Interviewer: The target is FlgB from Burkholderiales, a rod protein of the flagellar basal body. The site lies mostly along its helices.

The target sequence is: MSDIIPMTTVGLVGLALDAAEARHRAIAHNIANAGTPGFRPLRADFQAHLAQARQELAGAADGASGISASTPSGDAGAILARYRAGLDRLVTRGDGPVALDAEVAGLSENTLQLQALVKALNRHFSILNIAVTEGKR

The starting minibinder is: GNKEVIKEIYKELADILSLAEELLEADEKGDEEKARELFKKIEKEFMELAKKIEKHDDDDVSEELRALLRFLIKVFFFIRERRELKEKIDN

The two are predicted to dock like this:
Amino acid sequence: MSDIIPMTTVGLVGLALDAAEARHRAIAHNIANAGTPGFRPLRADFQAHLAQARQELAGAADGASGISASTPSGDAGAILARYRAGLDRLVTRGDGPVALDAEVAGLSENTLQLQALVKALNRHFSILNIAVTEGKR
Amino acid sequence: GNKEVIKEIYKELADILSLAEELLEADEKGDEEKARELFKKIEKEFMELAKKIEKHDDDDVSEELRALLRFLIKVFFFIRERRELKEKIDN
């Protein structure tokens, strides 16, 4: 099978980690400004963005030569770069003051997402390692 | 050869990822002592792996392994920043 599938998985997990980092920075910024009058919290919601990236990457892997070659979206690297660049545009300002308990809850949710990403990569890498190391010394 | 170095690197990456899983679990449960020890161990093993990959800088050790290394770097810094934020909240 193709080496593209392992790189697509690592790439998607990397994009999701970039999104988790952006959300973390927004939460940290909000917490630091919880007492600042007039401050409107940063909001970072990447769920739809990541779902679209996953779907586009899956389409590229299935039809590597069948997708229009005239667009960067037909190349996994170009797809990842485009979605990574889009992360900054998805950080917006919310309404009202910072709700500290909501920010702390968001930090916990973000940590759970990180755990899931690490587990997914560990499982993927364990499968890859078995394929590479079939003939032990 | 080069194939044996790649296999060794994959084993070390898997070990570091397993430690990262343990660290995240310890951190979630509030086991500060275990989390601190795991963090130090990951940092040490990570630096040793980075030197090994840099030492074998060629196409076969390769963009895939460098991408995985960059991913681990981000995980490491994310965990560190989160712990620092927790300490600031508690103060």

How do they meet?

Designer: The binder's first and third helices lie against a mixture of hydrophobic and polar target residues. Each trial alters the template, meaning the best binder so far. All structures and outcomes here are computed, not measured.

Interviewer: Does changing leucine 17 to valine compromise predicted binding?

Designer: No, it matches the template, which stays. The smaller side chain still reaches target Leu121, Asn122 and Phe125, although other first-helix residues lose contact with target Val132 and Thr133.

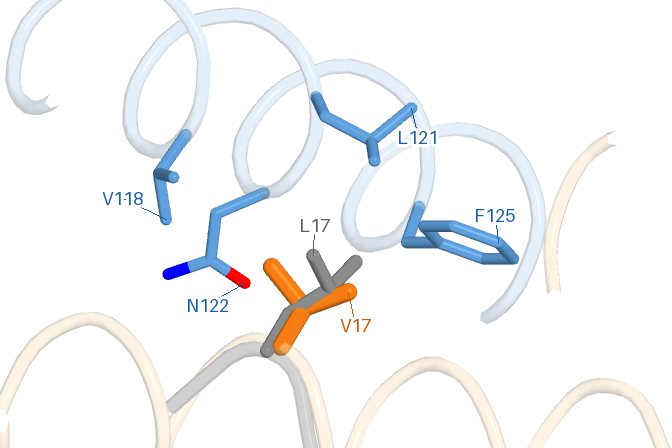
Leucine 17 (gray, old) to valine (orange, new), with target Val118, Leu121, Asn122 and Phe125 in blue. Only one of the repeated predictions is pictured each time, with dashes for its possible hydrogen bonds; some don't hold up in repeat predictions, and the text doesn't count them.

Interviewer: Does glutamate 4 to tyrosine, with leucine 68 to isoleucine, enhance modelled affinity?

Designer: No, it's comparable, so neither is kept. Position 4 makes no lasting contact either way. On the third helix, binder Ile68 keeps target Leu121 but gives up Val10 and Phe125. New contacts elsewhere may compensate, including a hydrogen bond from binder Glu81 to target His24.

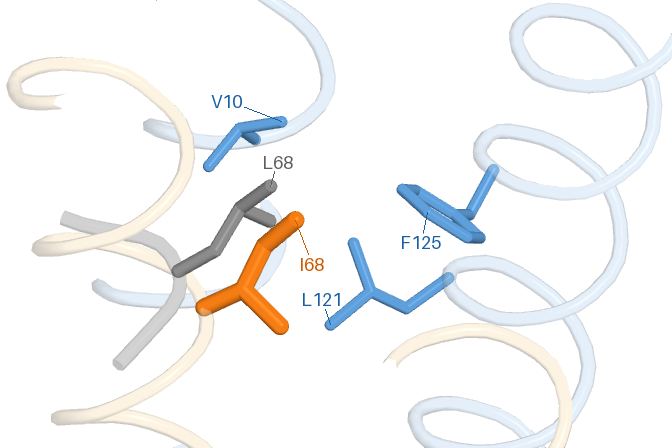
Leucine 68 to isoleucine, beside target Val10, Leu121 and Phe125.

Interviewer: Can you tell me whether tyrosine 10 to phenylalanine damages the interface?

Designer: Binding is predicted to hold, and the template stays. Tyrosine rests against target Phe125, Leu128, Asn129 and Val132, while phenylalanine finds no consistent partner, suggesting those ring contacts are dispensable.

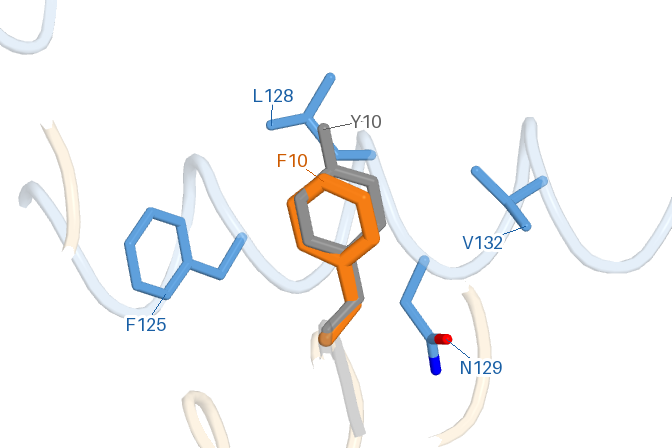
Tyrosine 10 to phenylalanine, with target Phe125, Leu128, Asn129 and Val132.

Interviewer: Is binding impaired by glutamate 21 to glutamine?

Designer: No, it's preserved in the prediction, leaving the template as it is. The neutral amide still touches target Lys119 and hydrogen-bonds to Asn122, so the negative charge seems unnecessary.

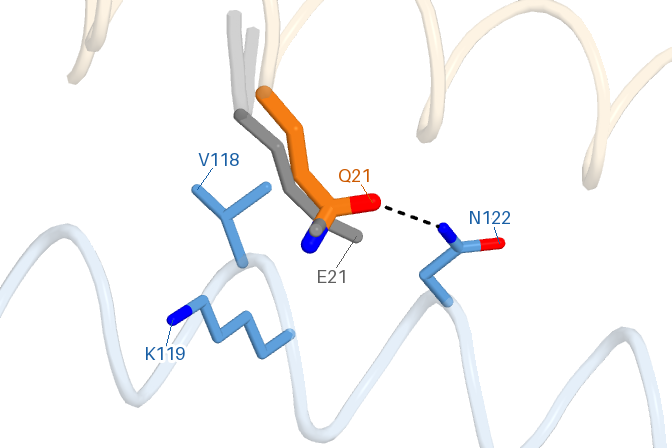
Glutamate 21 to glutamine, near target Val118, Lys119 and Asn122.

Interviewer: Do tyrosine 10 to leucine and phenylalanine 78 to isoleucine compromise binding?

Designer: No, they're a predicted improvement, and both enter the template. Binder Leu10 touches only target Asn129. On the third helix, Ile78 keeps target Ala20 and Leu114 and trades Leu17 and His24 for Glu21. Smaller aliphatic side chains may let the helices settle better, but neither change can be credited alone.

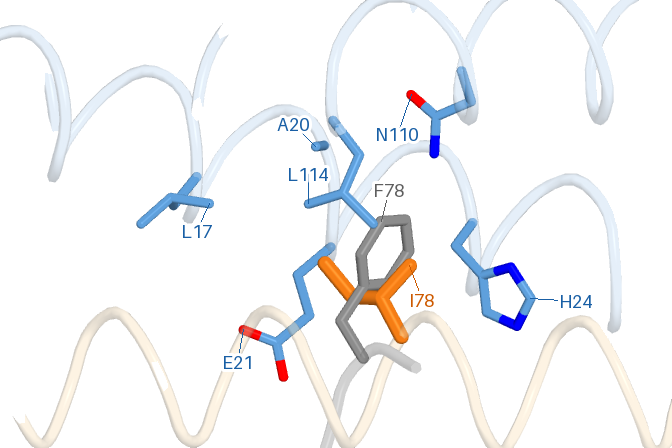
Phenylalanine 78 to isoleucine, among target Leu17, Ala20, Glu21, His24 and Leu114.

Interviewer: Does the alanine 14 to lysine variant show enhanced affinity?

Designer: Yes, computed affinity is enhanced, and lysine is kept. Alanine only grazes target Asn122 and Phe125. Lysine reaches from the first helix to lie against target Phe125 and Ser126 and hydrogen-bond to Asn122 and Ser126. Its long stem and polar tip plausibly suit this mixed patch.

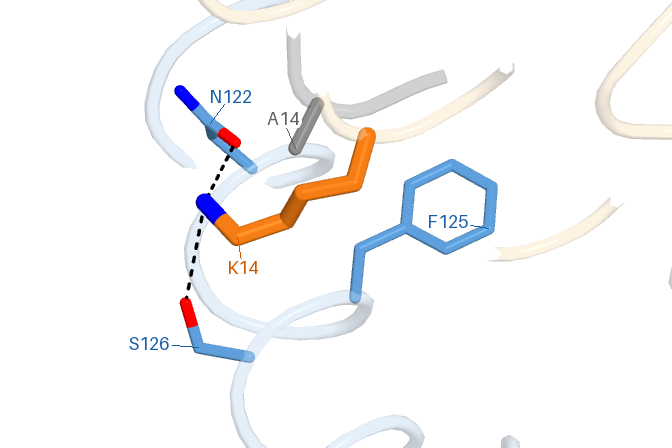
Alanine 14 to lysine, with target Asn122, Phe125 and Ser126.

Interviewer: Would glutamate 21 to tryptophan, with glutamate 64 to lysine, damage the interface?

Designer: Yes, binding is expected to suffer, so both are dropped. Tryptophan covers target Gln115, Val118 and Lys119 but forfeits the hydrogen bond to Asn122. On the third helix, position 64 leaves target Met7 and just brushes Ile5. Either change could be responsible.

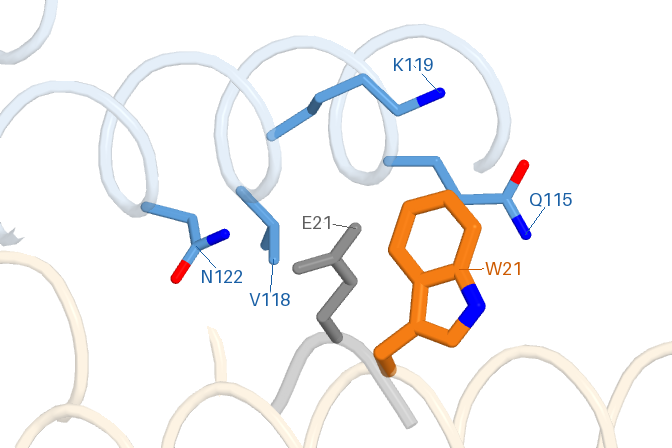
Glutamate 21 to tryptophan, beside target Gln115, Val118, Lys119 and Asn122.

Interviewer: Is predicted binding impaired by lysine 74 to tyrosine?

Designer: Yes, severely, so lysine stays. From the third helix it forms salt bridges with target Asp18 and Glu21, which neutral tyrosine cannot replace. That is the likely cause, though the variant can't be placed reliably enough to read its contacts.

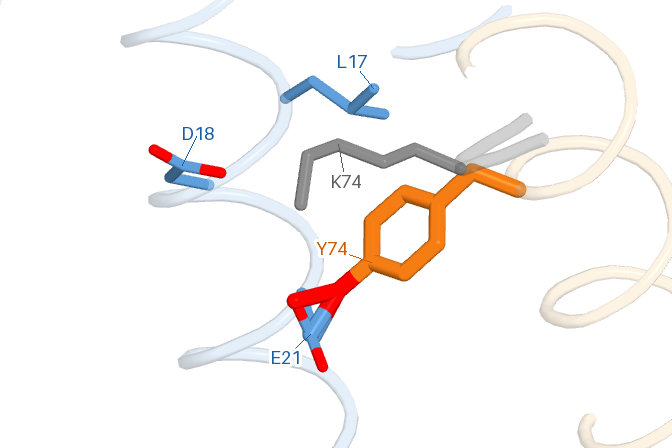
Lysine 74 to tyrosine, with target Leu17, Asp18 and Glu21.

Interviewer: Does isoleucine 89 to phenylalanine compromise binding?

Designer: Yes, modelled binding weakens, and isoleucine remains. Near the end of the third helix, it touches target Val104, and phenylalanine adds Ile31 and Leu100. The extra contacts don't explain the loss, but they show that touching more target needn't help.

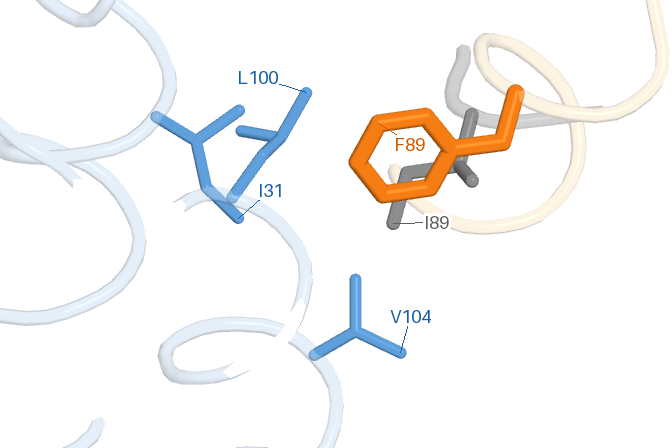
Isoleucine 89 to phenylalanine, near target Ile31, Leu100 and Val104.

Interviewer: Does glutamate 21 to lysine enhance affinity over the template?

Designer: No, predicted affinity is diminished, and the change is discarded. Lysine loses both the contact with target Lys119, which may repel it, and the hydrogen bond to Asn122. Glutamine retains that bond and holds level, so the bond probably matters.

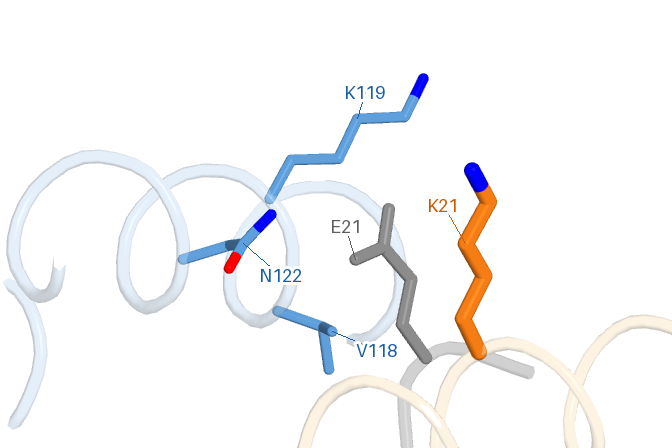
Glutamate 21 to lysine, with target Val118, Lys119 and Asn122.

Interviewer: Can you say whether leucine 24 to valine plus glutamate 28 to methionine damages the interface?

Designer: Binding is expected to hold, and the template is unchanged. On the first helix, valine keeps target Gln115 but loses Leu114 and Val118. Methionine replaces a hydrogen bond to target Gln115 with packing against Thr111, Leu112 and Gln115. Gains and losses may cancel.

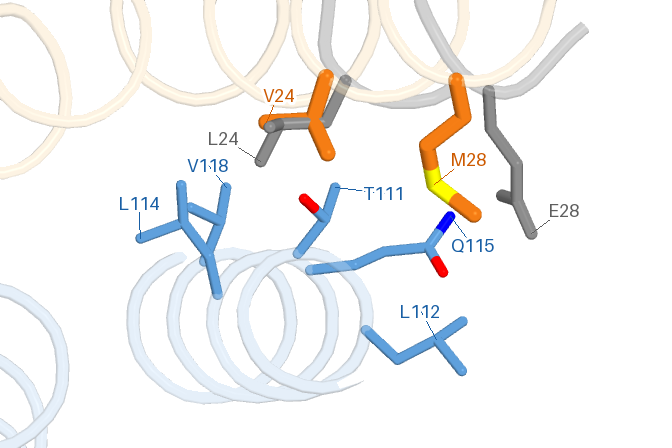
Leucine 24 to valine and glutamate 28 to methionine, with target Thr111, Leu112, Leu114, Gln115 and Val118.

Interviewer: Is binding impaired by glutamate 28 to methionine alone?

Designer: Not at all; it's enhanced in the prediction, and methionine joins the template. The hydrogen bond to target Gln115 gives way to contacts with Thr111 and Leu112, whose methyl groups probably suit a flexible, nonpolar neighbor.

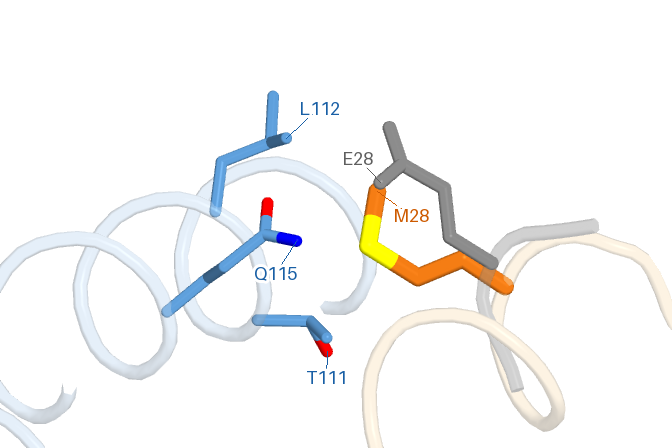
Glutamate 28 to methionine, beside target Thr111, Leu112 and Gln115.

Interviewer: On this template, does lysine 74 to tyrosine compromise binding?

Designer: Yes, predicted binding again falls sharply, and lysine is retained. Here it lies against target Leu17 and pairs with Asp18, while the tyrosine variant has no trustworthy placement. Charge pairing again looks important.

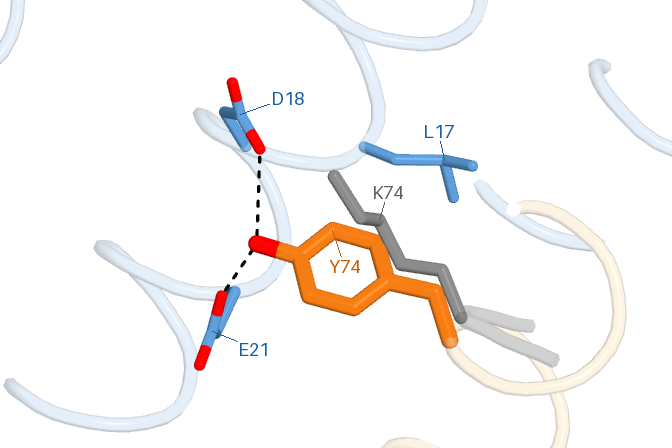
Lysine 74 to tyrosine, near target Leu17, Asp18 and Glu21.

Interviewer: Do leucine 10 to methionine and lysine 14 to serine enhance affinity?

Designer: No, computed affinity is comparable, so neither carries forward. Binder Leu10 now touches target Phe125, Leu128 and Val132, and methionine swaps Phe125 for Asn129. Binder Lys14 touches just target Phe125 in this template, as does serine, so its earlier hydrogen bonds may not be essential.

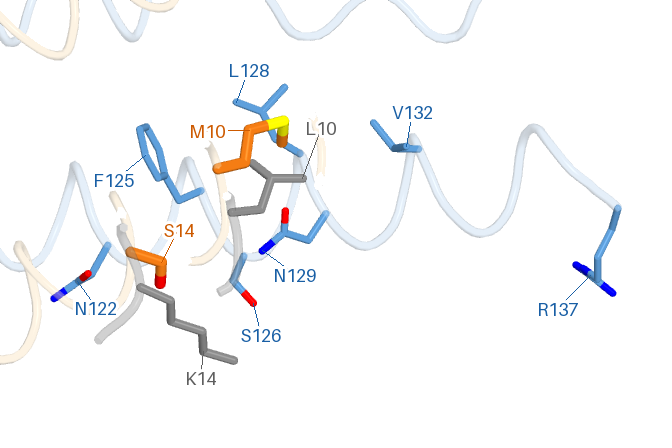
Leucine 10 to methionine and lysine 14 to serine, with target Phe125, Leu128, Asn129 and Val132.

Interviewer: Would leucine 68 to phenylalanine, with phenylalanine 71 to tyrosine, damage the interface?

Designer: No, binding is predicted to benefit, and both are adopted. Position 68 goes from touching target Phe125 to reaching Val10, Leu121 and Leu128. Binder Tyr71 keeps the old ring's partners, target Val10, Gly14, Leu17 and Leu121. Phenylalanine may fill the hydrophobic space better, but this trial doesn't separate the changes.

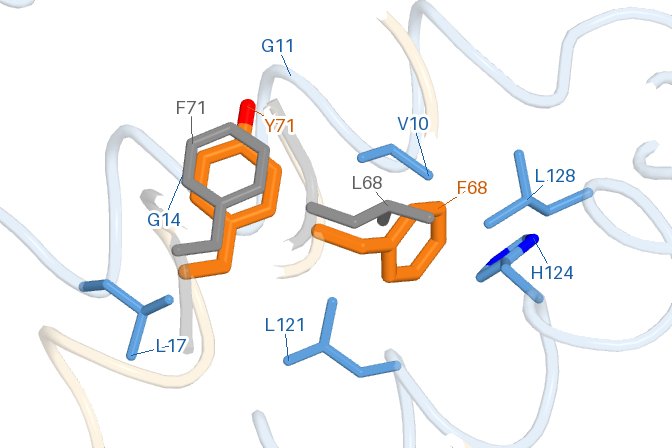
Leucine 68 to phenylalanine and phenylalanine 71 to tyrosine, among target Val10, Gly14, Leu17, Leu121 and Leu128.

Interviewer: Is binding impaired by leucine 24 to valine alone?

Designer: No, modelled binding is enhanced, and valine is kept. It again holds target Gln115 and loses Leu114 and Val118, while binder Met28 gains target Gln115. Some contacts elsewhere disappear, so the gain has no clear explanation. Valine brings no benefit in the earlier pairing, which suggests its value depends on the surrounding design.

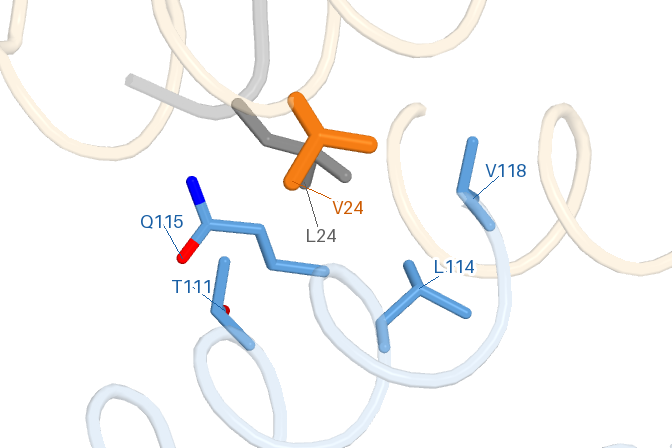
Leucine 24 to valine, beside target Thr111, Leu114, Gln115 and Val118.

Interviewer: Does arginine 82 to threonine compromise binding?

Designer: No, the prediction matches the template, which keeps arginine. This third-helix residue hydrogen-bonds to target Thr111, whereas threonine merely skims His24, Leu107 and Thr111. That bond appears to contribute little.

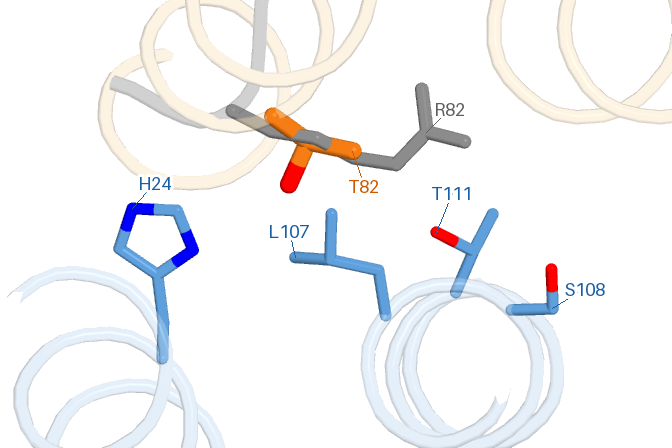
Arginine 82 to threonine, with target His24, Leu107, Ser108 and Thr111.

Interviewer: Do leucine 13 to isoleucine and leucine 85 to isoleucine enhance affinity?

Designer: No, predicted affinity is greatly diminished, and both leucines stay. Position 13 still meets target Phe125, and position 85 still meets target Ala28, Ile31 and Leu107. Elsewhere, binder Glu21 and Lys74 lose some packing. Isoleucine branches nearer the backbone and might shift either helix, but the local contacts don't explain the drop.

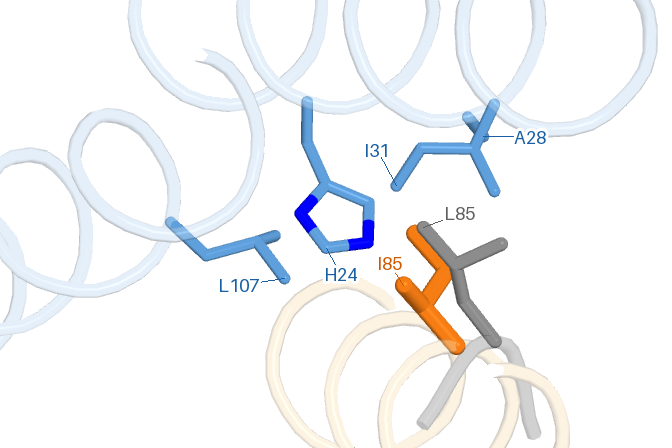
Leucine 85 to isoleucine, near target His24, Ala28, Ile31 and Leu107.

Interviewer: Can you tell me whether leucine 13 to methionine plus lysine 14 to phenylalanine damages the interface?

Designer: Yes, binding is expected to suffer badly, so neither is kept. Both positions still touch target Phe125, and phenylalanine adds Ser126, while binder Phe68 loses target Leu128. Crowding is one possibility. Both trials replacing binder Leu13 fare very poorly, but neither isolates it.

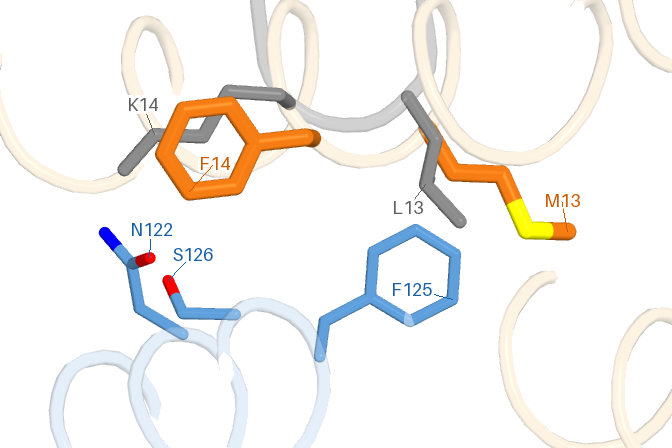
Leucine 13 to methionine and lysine 14 to phenylalanine, with target Asn122, Phe125 and Ser126.

Interviewer: Which design is best overall?

Designer: The one carrying Leu10, Lys14, Val24, Met28, Phe68, Tyr71 and Ile78. It is predicted to bind far better than the start, with a confidently modelled interface.

Its sequence is: GNKEVIKEILKELKDILSLAEELVEADMKGDEEKARELFKKIEKEFMELAKKIEKHDDDDVSEELRAFLRYLIKVFFIIRERRELKEKIDN

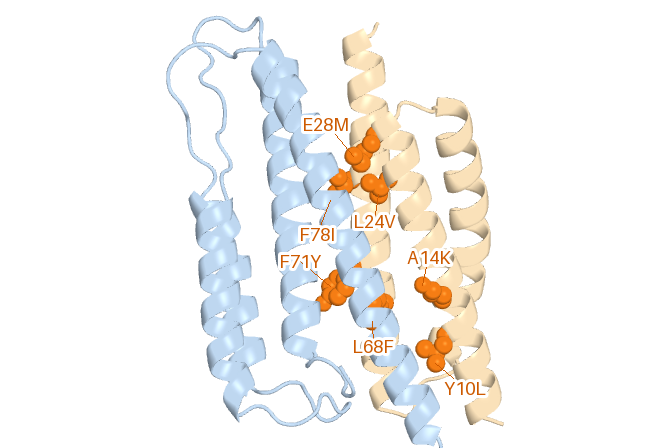
The whole final complex, with the target pale blue, the binder pale orange and side chains that differ from the start as orange spheres.

Interviewer: So what does this target want from a binder?

Designer: The predictions favor a hydrophobic face with well-placed polar anchors. The clearest anchor is binder Lys74, facing target Asp18 and Glu21. Binder position 21 suits glutamate or glutamine, hydrogen-bonded to target Asn122.

Around target Leu121 and Phe125, they favor binder leucines at 10, 13 and 17, aromatic rings at 68 and 71, and lysine over alanine at 14. Further along the binder, they favor valine at 24 in this setting, methionine at 28 beside target Thr111, and aliphatic residues at 78, 85 and 89. Position 82 appears more forgiving.

They argue against tyrosine at 74, lysine at 21 and phenylalanine at 89. They also disfavor three binder pairings, without showing which member is at fault: Trp21 with Lys64, Ile13 with Ile85, and Met13 with Phe14.